# Redesigning a nanobody against Stage V sporulation protein G

Target, bacterial Stage V sporulation protein G: MKVKLLRFYPFETSLKKPRLLGYADVELENIIIIRNIKLFESRHGGYFIQLPEVQKDGRSYVIIDIKSKDLLESIRRVVVDYYKENILSALSSGG

Starting nanobody: QVQLVESGGGLVQPGRSLRLSCAASGYTLSFAYMAWYRQAPGKQRELVASILFDGSADYADSVKGRFTISRDNGKNTVYLQMNSLKPEDTAVYYCNVNLRSYWGQGTQVTVSS

Computed backbone of the complex, before any changes:
């Protein structure tokens, strides 16, 4: 299944880990766009994503549930690779 | 719906062990960041242990060497093995997935003579 990163919106509000790094929009098979995927950094330097949710009555509800483990990892990898190659590397080299 | 159910708490004597479980339903824990927090009466909720999907784990200093976090992706479950329990470990223990704002009921752990 083809997964393409369309856009990444950096958004860092904390230096404390785990922390939010930004938001991503991804395209699946040139057919479906999933927007507002959150990228986080864990306490020990790995990365994970949170799929879009809605808030209702003080509770979070999952609106997209990806049951394919391979697809979920493909999405995470595309977002993480983009962040490392384009956002993180730019911060390190250009300061 | 994502639901997290904590279990395995109880009343135990100092020096004993407990194993907490966190079962998830309605959400695949593959590639997730899981954490155990605890809250004692009159205190703020504090991080106890966390584990990333690759098995990398981190612990609060107060529990290092005594507690072990682990995960079983086949059962959609995260565990906290708590050894050499002390009275100061007394708290309600909560699990959390991917830093979501949802908190379950928790499971009470009481360490007392």
């Amino acid at each position: 299944m083809k997964v393409k990163l369309l856009r990444f919106y950096p958004f860092e509000t904390s230096l404390k880990k785990p922390r939010l790094l930004g938001y991503a929009d991804v395209e699946l098979e040139n057919i479906i766009i999933i927007r507002n995927i959150k990228l986080f950094e864990s306490r020990h330097g790995g990365y994970f994503i949170q799929l879009p949710e809605v808030q209702k009555d003080g509770r979070s509800y999952v609106i997209i549930d990806i049951k394919s483990k391979d697809l979920l990892e493909s999405i995470r990898r595309v977002v993480v690779d983009y962040y490392k190659e384009n956002i993180l590397s730019a911060l390190s080299s250009g300061g | 719906q994502v639901q997290l159910v904590e279990s395995g708490g109880g009343l135990v004597q100092p020096g004993r062990s407990l194993r907490l479980s966190c079962a998830a339903s309605g959400y695949t824990l593959s590639f997730a960041y899981m954490a155990w927090y605890r809250q004692a009466p009159g205190k703020q909720r504090e991080l106890v242990a966390s584990i990333l999907f690759d098995g990398s784990a981190d612990y609060a200093d107060s529990v290092k060497g005594r507690f072990t976090i682990s995960r079983d992706n086949g059962k959609n479950t995260v565990y906290l093995q708590m050894n050499s329990l002390k009275p100061e470990d007394t708290a309600v223990y909560y699990c959390n997935v991917n830093l979501r704002s949802y908190w379950g009921q928790g499971t009470q752990v009481t360490v007392s003579s």

The site on the target spans strands bearing Phe48, Gln50 and Val62, loops bearing Pro18, Arg43 and His44, and a helix bearing Lys69, Leu72, Glu73 and Arg76. Numbering is sequential along each chain, rather than following an antibody scheme.

All structures and effects described here come from computation, not experiment. Each round modifies the current lead, the best design so far, and is judged against it.

## Round 1: N98F

The N98F variant is predicted to have reduced affinity. In the binder's CDR3, Asn98 rests against the target's Phe48 and hydrogen-bonds to the Ile49 backbone, while its own backbone bonds to Gln50. The variant cannot be placed reliably, perhaps because a bulky ring crowds this close approach to the strand.

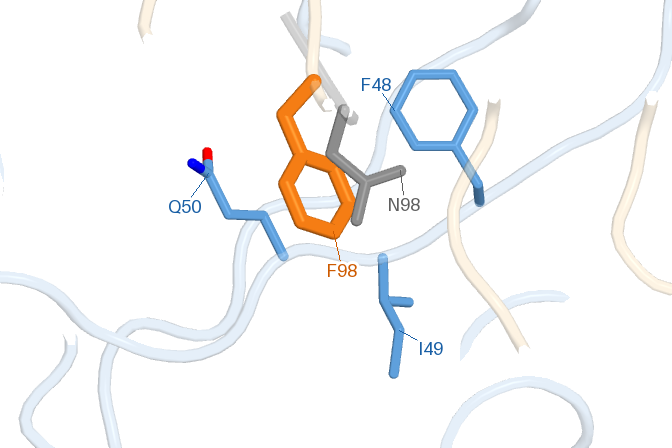
N98F beside target Phe48, Ile49 and Gln50, with the old side chain gray, the new one orange and target residues blue. In every panel, a dashed line is a polar contact in that particular model; the description keeps to bonds found in a majority of the models.

## Round 2: F53Y

Applied to this binder, F53Y is predicted to be detrimental. Phe53 in CDR2 lies against Arg76 of the target helix. Tyrosine keeps the ring and adds only a hydroxyl, yet the variant's position is uncertain, and the contacts do not explain the loss.

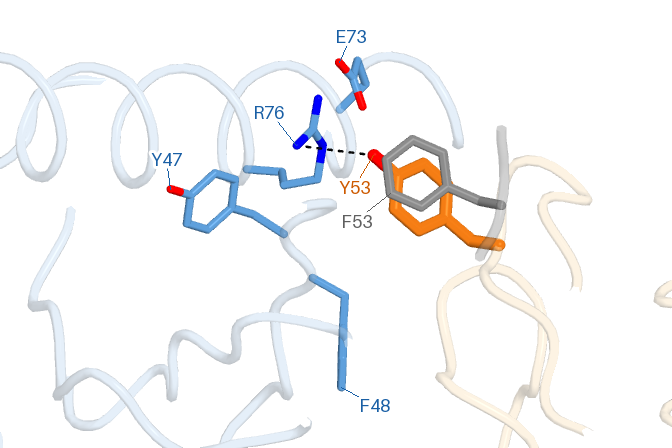
F53Y near target Phe48, Glu73 and Arg76.

## Round 3: Y33I

The model estimates that Y33I diminishes binding. Tyr33 in CDR1 touches the target's Pro18, Ser42 and Phe48. No dependable arrangement emerges with isoleucine, whose shorter, branched side chain probably cannot cover this patch as a flat ring does.

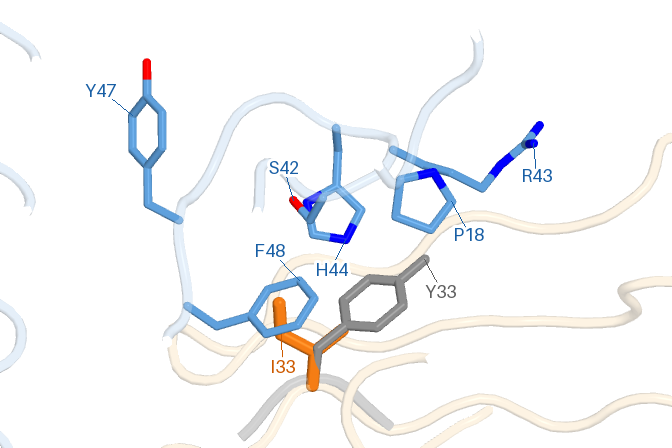
Y33I, overlaid on the earlier design's pose, near target Pro18, Ser42 and Phe48.

## Round 4: N98D

Upon N98D, the complex is predicted to form far more readily. Asp98 keeps the backbone hydrogen bond to the target's Gln50 but gives up the Ile49 bond and the Phe48 contact. Elsewhere, the binder's Phe31 reaches target Arg76, Ser56 gains a hydrogen bond to His44, and the Tyr59 backbone bonds to Arg43. The binder's Tyr33 and Arg100 lose close packing with Pro18 and Glu53, respectively.

Since aspartate gains no partner itself, the benefit may come from a small resettling of the whole interface. This variant becomes the current lead.

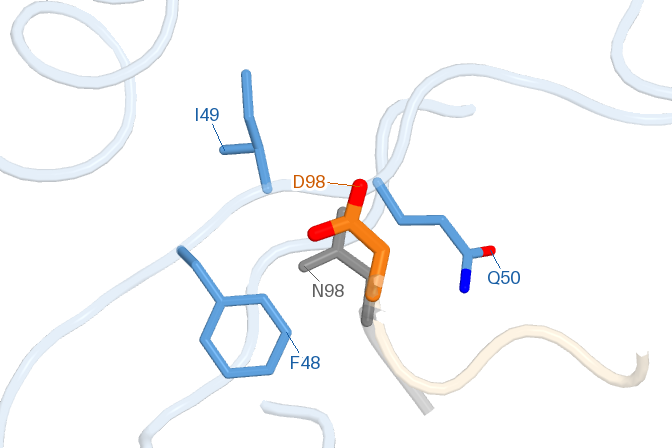
N98D beside target Phe48, Ile49 and Gln50.

## Round 5: L99V

L99V is predicted to be a strongly affinity-reducing change. Leu99 in CDR3 nestles among the target's Pro18, Phe40 and Phe48, and the variant finds no convincing fit. Valine is also hydrophobic but is one carbon shorter, so it probably lacks the reach to fill this patch.

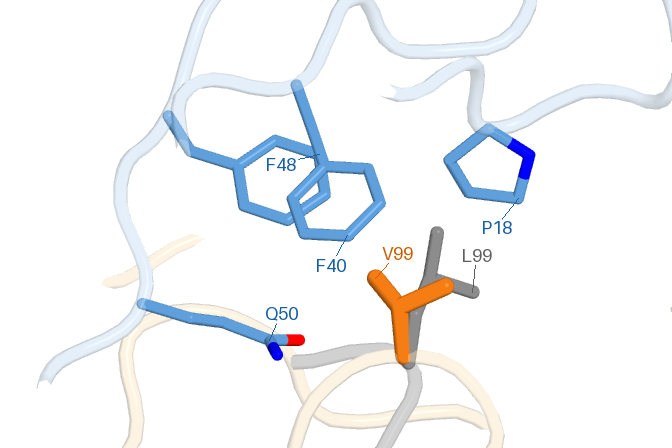
L99V near target Pro18, Phe40 and Phe48.

## Round 6: Y33H

Y33H is predicted to be highly detrimental to binding. In the current lead, Tyr33 leans on the target's Phe48, whereas the histidine variant has no well-defined placement. Aromaticity alone seems insufficient: a smaller, more polar ring is likely a poor partner for phenylalanine.

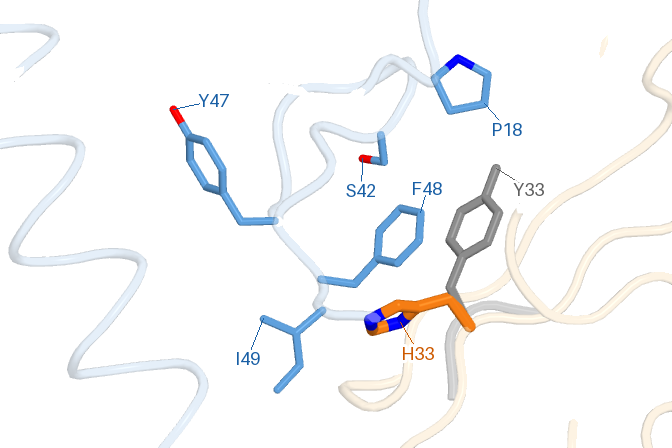
Y33H, overlaid on the earlier design's pose, near target Pro18, Ser42 and Phe48.

## Round 7: Y27Q, S30K, Y33K and Y59S

The model estimates that Y27Q, S30K, Y33K and Y59S together sharply diminish binding. In the lead, the binder's Tyr27 and Tyr33 cover target Val62 and Phe48, Ser30 grazes Lys69, and the Tyr59 backbone bonds to Arg43. The variant's orientation is unresolved. Lost aromatic surface and a new lysine beside target Lys69 are plausible costs, but their effects cannot be separated.

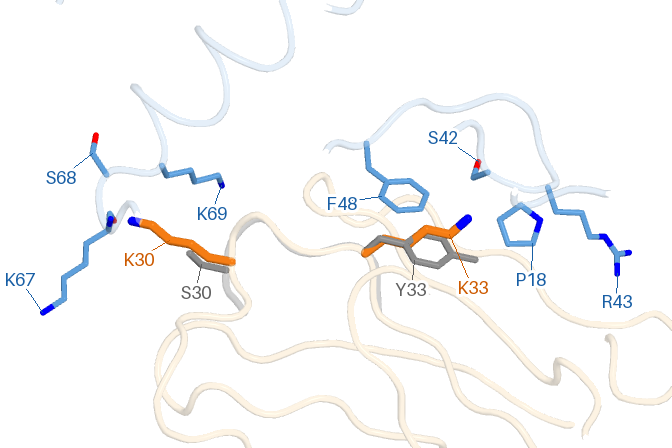
Y33K and S30K, overlaid on the earlier design's pose, near target Phe48 and Lys69.

## Round 8: Y33R, F53L, A57P and Y102L

With Y33R, F53L, A57P and Y102L, the complex is expected to form far less readily. The binder loses the rings facing target Phe48 and Arg76, and Ala57, which brushes His44, becomes a rigid proline. Tyr102 in CDR3 lies along the target's Ser60 and Val62 and hydrogen-bonds to that strand's backbone; leucine has no polar group to offer there. No reliable complex emerges, and no single replacement can be blamed.

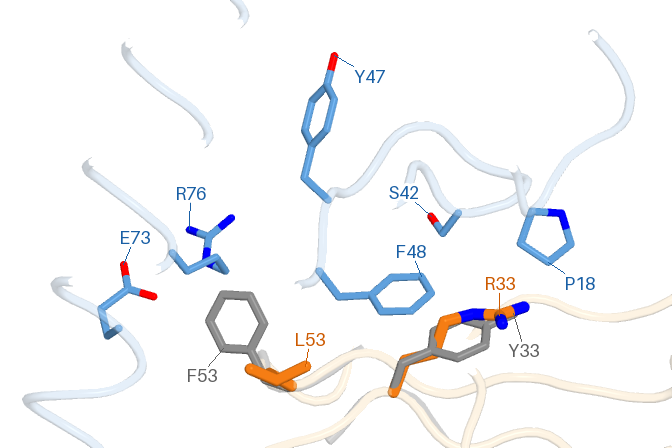
F53L and Y33R, overlaid on the earlier design's pose, near target Phe48, Glu73 and Arg76.

## Round 9: R100N

The R100N variant is predicted to have greatly reduced affinity. Arg100 in CDR3 stretches across the target's Gln50 and Val62, hydrogen-bonds to the Leu51 backbone and forms a salt bridge with Glu53. The variant cannot be positioned with confidence, probably because asparagine has neither the length nor the charge for these roles.

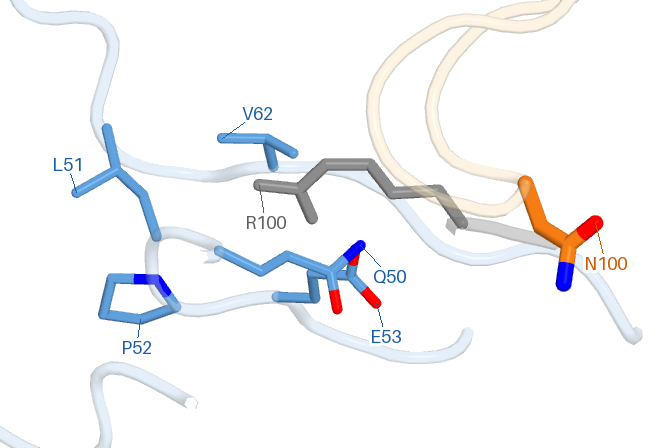
R100N near target Gln50, Leu51, Glu53 and Val62.

## Round 10: D58P

Applied to the current lead, D58P is predicted to be very detrimental. Asp58 in CDR2 forms a salt bridge with the target's Arg43 and sits against His44. Proline removes the charge and constrains the backbone, either of which could explain why the variant has no clear binding mode.

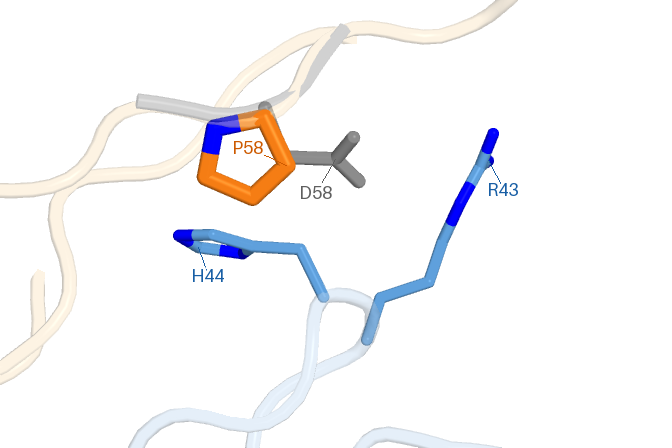
D58P, overlaid on the earlier design's pose, beside target Arg43 and His44.

## Round 11: F53S

The model estimates that F53S leaves binding essentially unchanged. Where the binder's Phe53 lies against target Arg76, serine only skims Arg76 and Glu73. The binder's Phe31 also loses contact with both, and Ser56 loses its hydrogen bond to target His44. The contacts do not explain this tolerance, but the ring at 53 appears dispensable. The lead keeps phenylalanine.

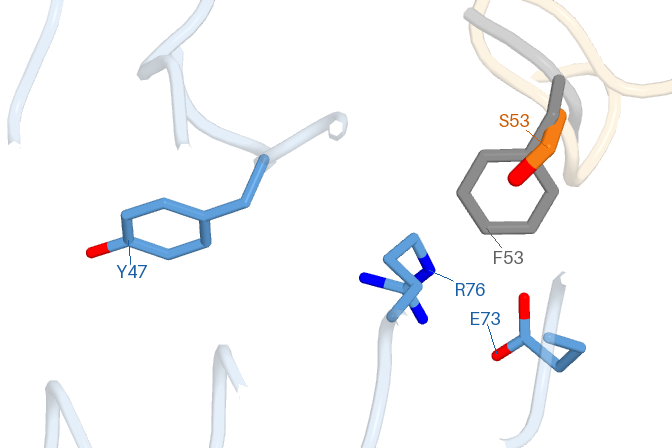
F53S near target Tyr47, Glu73 and Arg76.

## Round 12: Y33I, S56Y, D58N and R100K

Upon Y33I, S56Y, D58N and R100K, the complex is predicted to form much less readily, and its geometry is uncertain. The binder loses its ring against target Phe48, the small serine bonded to His44, and the charge paired with Arg43. Lysine at 100 remains positive but offers target Leu51 and Glu53 fewer hydrogen-bonding options. Y33I is unfavorable alone in round 3, though any of these replacements may contribute.

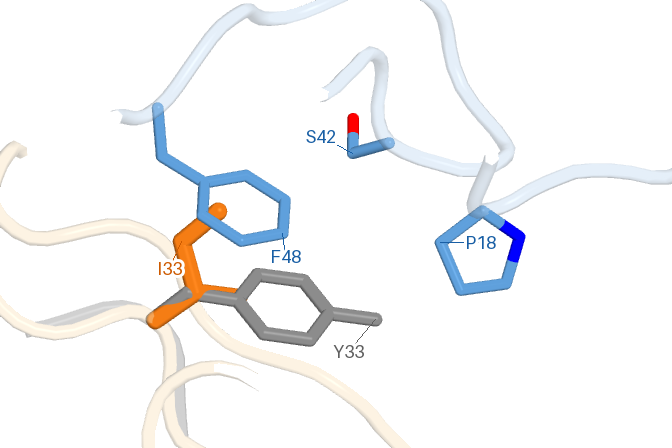
Y33I, overlaid on the earlier design's pose, near target Pro18, Ser42 and Phe48.

## Round 13: Y27R

Y27R is predicted to be a strongly affinity-reducing change. Tyr27 in CDR1 covers the target's Val62, and the arginine variant gives no trustworthy arrangement. A flexible, charged side chain probably suits this nonpolar spot less well than a ring.

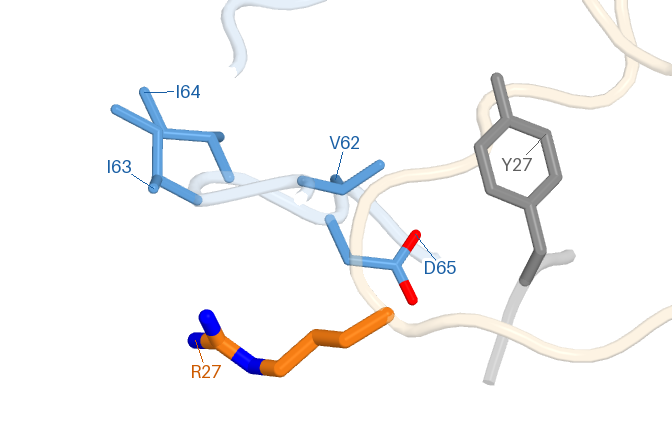
Y27R, overlaid on the earlier design's pose, near target Val62, Ile64 and Asp65.

## Round 14: S30T

S30T is predicted to be highly detrimental to binding. Ser30 in CDR1 only grazes the target's Lys69, and threonine adds just a methyl group, yet the variant cannot be placed reliably. So light a contact does not explain so large a loss.

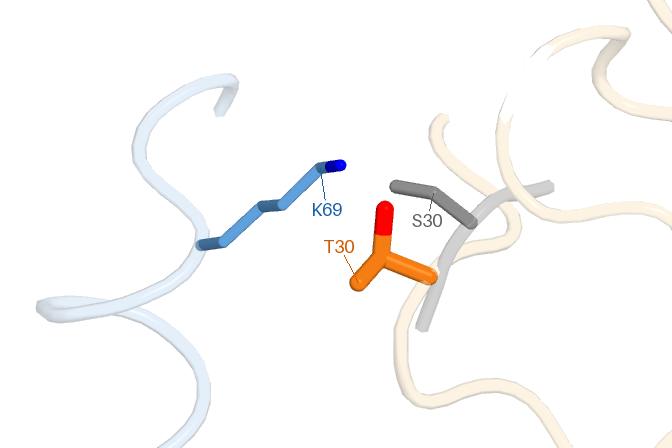
S30T beside target Lys69.

## Round 15: F53L

The model estimates that F53L greatly diminishes binding. The binder's ring against target Arg76 gives way to a branched aliphatic group, and no convincing complex results. Loss of the ring cannot be the whole reason, because serine is tolerated here. Leucine's shape may fit poorly beside the charged helix surface.

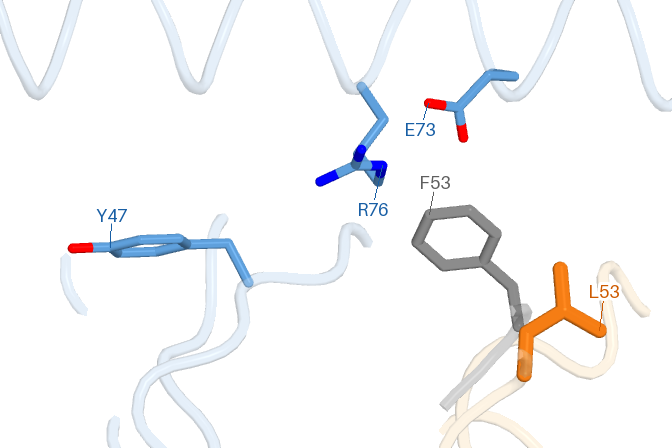
F53L near target Tyr47, Glu73 and Arg76.

## Round 16: G26A

With G26A, the complex is expected to form about as readily as before. Gly26 in CDR1 just brushes the target's Asp65, and alanine makes no lasting contact. The binder's Tyr102 loses its hydrogen bond to the target's Tyr61 backbone at little apparent cost. Position 26 seems peripheral, and the lead keeps glycine.

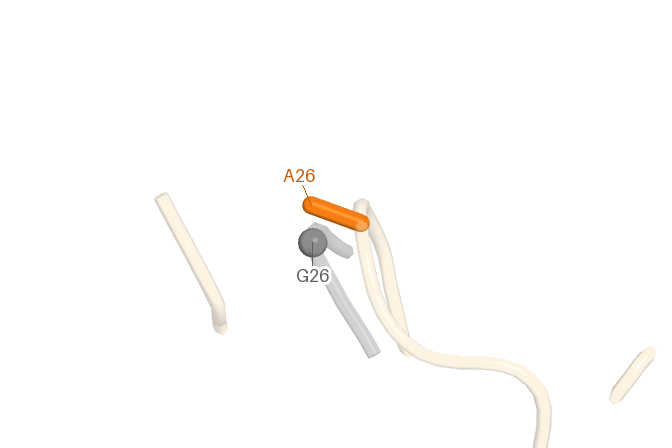
G26A, with no target residue close enough to be drawn.

## Round 17: F31L

F31L is predicted to be an affinity-enhancing change. Phe31 in CDR1 lies across the target's Lys69, Leu72, Glu73 and Arg76, and leucine retains all but Arg76. Meanwhile the binder's Val2 meets target Val62, the Thr28 backbone bonds to Asp65, and Tyr33 regains Pro18. Leucine appears to preserve the hydrophobic contact with the helix while letting neighboring residues settle closer. This variant becomes the current lead.

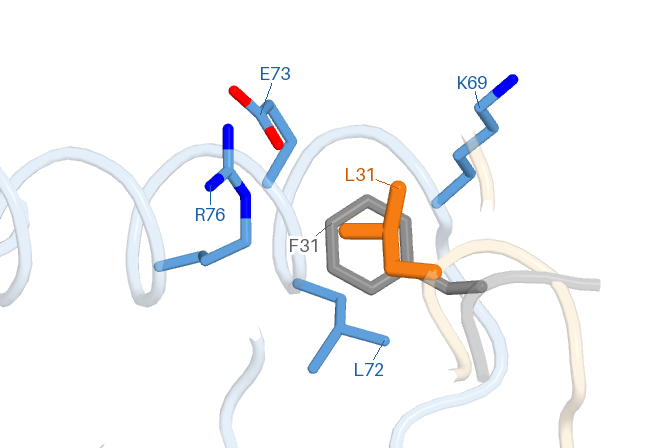
F31L against target Lys69, Leu72, Glu73 and Arg76.

## Round 18: L31Y, F53Y, Y59H and L99M

Together, L31Y, F53Y, Y59H and L99M are predicted to be beneficial, and all are carried forward. The binder's Tyr31 keeps leucine's helix contacts and adds hydrogen bonds to target Glu73 and Arg76. Tyr53 still lies against Arg76 and now bonds to it as well. His59 makes a backbone hydrogen bond to target Arg43, which Tyr59 only skims in the preceding lead. Met99 occupies leucine's place among target Pro18, Phe40 and Phe48 and adds a backbone bond to Gln50.

These gains seem to outweigh the loss of the binder's Thr28 bond to target Asp65 and of the contacts from Ser30 to Lys69 and Tyr33 to Ser42. No replacement can take sole credit. F53Y alone is unfavorable in the starting design, so its effect may depend on its surroundings.

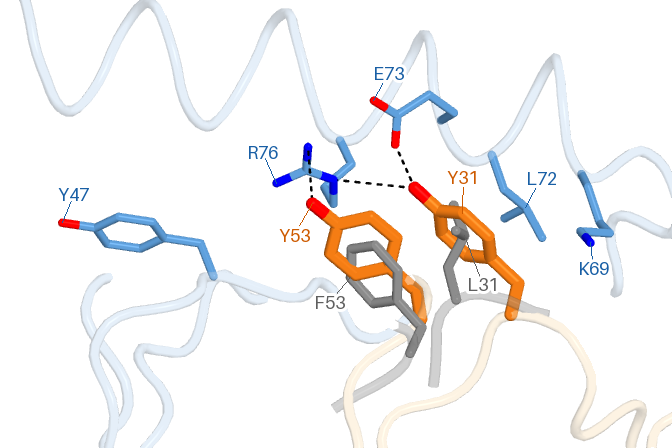
L31Y and F53Y near target Lys69, Leu72, Glu73 and Arg76.

## The resulting design

The best design overall comes from round 18: QVQLVESGGGLVQPGRSLRLSCAASGYTLSYAYMAWYRQAPGKQRELVASILYDGSADHADSVKGRFTISRDNGKNTVYLQMNSLKPEDTAVYYCNVDMRSYWGQGTQVTVSS

It differs from the start by F31Y, F53Y, Y59H, N98D and L99M. It is predicted to bind far better, although the modelled interface is only moderately certain and leaves the binder's framework Lys64 near the like-charged target Arg43.

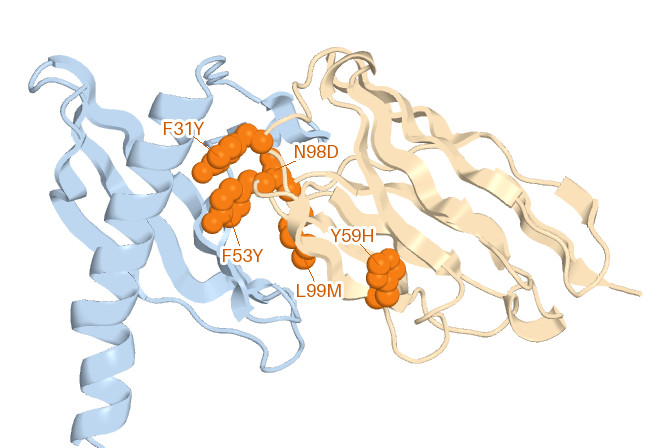
The whole final complex, with the target pale blue, the binder pale orange and side chains that differ from the start as orange spheres.

## What this target wants from a binder

The predictions favor hydrophobic cover for the target's Phe48 and its neighbors, supplied by the binder's Tyr33, Leu52 and a side chain with enough reach at 99, leucine or methionine. Beside these, aspartate is preferred at 98, with its backbone bonded to target Gln50. The binder's Tyr27 and Tyr102 cover target Val62, while Arg100 and Asp58 supply complementary charges for target Glu53 and Arg43.

At the target helix, the predictions favor a residue at binder position 31 that contacts Leu72: leucine, or tyrosine in the final combination, where it also bonds to Glu73 and Arg76. Position 53 tolerates serine, and accepts tyrosine in that same combination.

The predictions argue against replacing the binder's Tyr33, shortening the side chain at 99 or 100, and introducing phenylalanine at 98, arginine at 27, proline at 58, leucine at 53 or threonine at 30.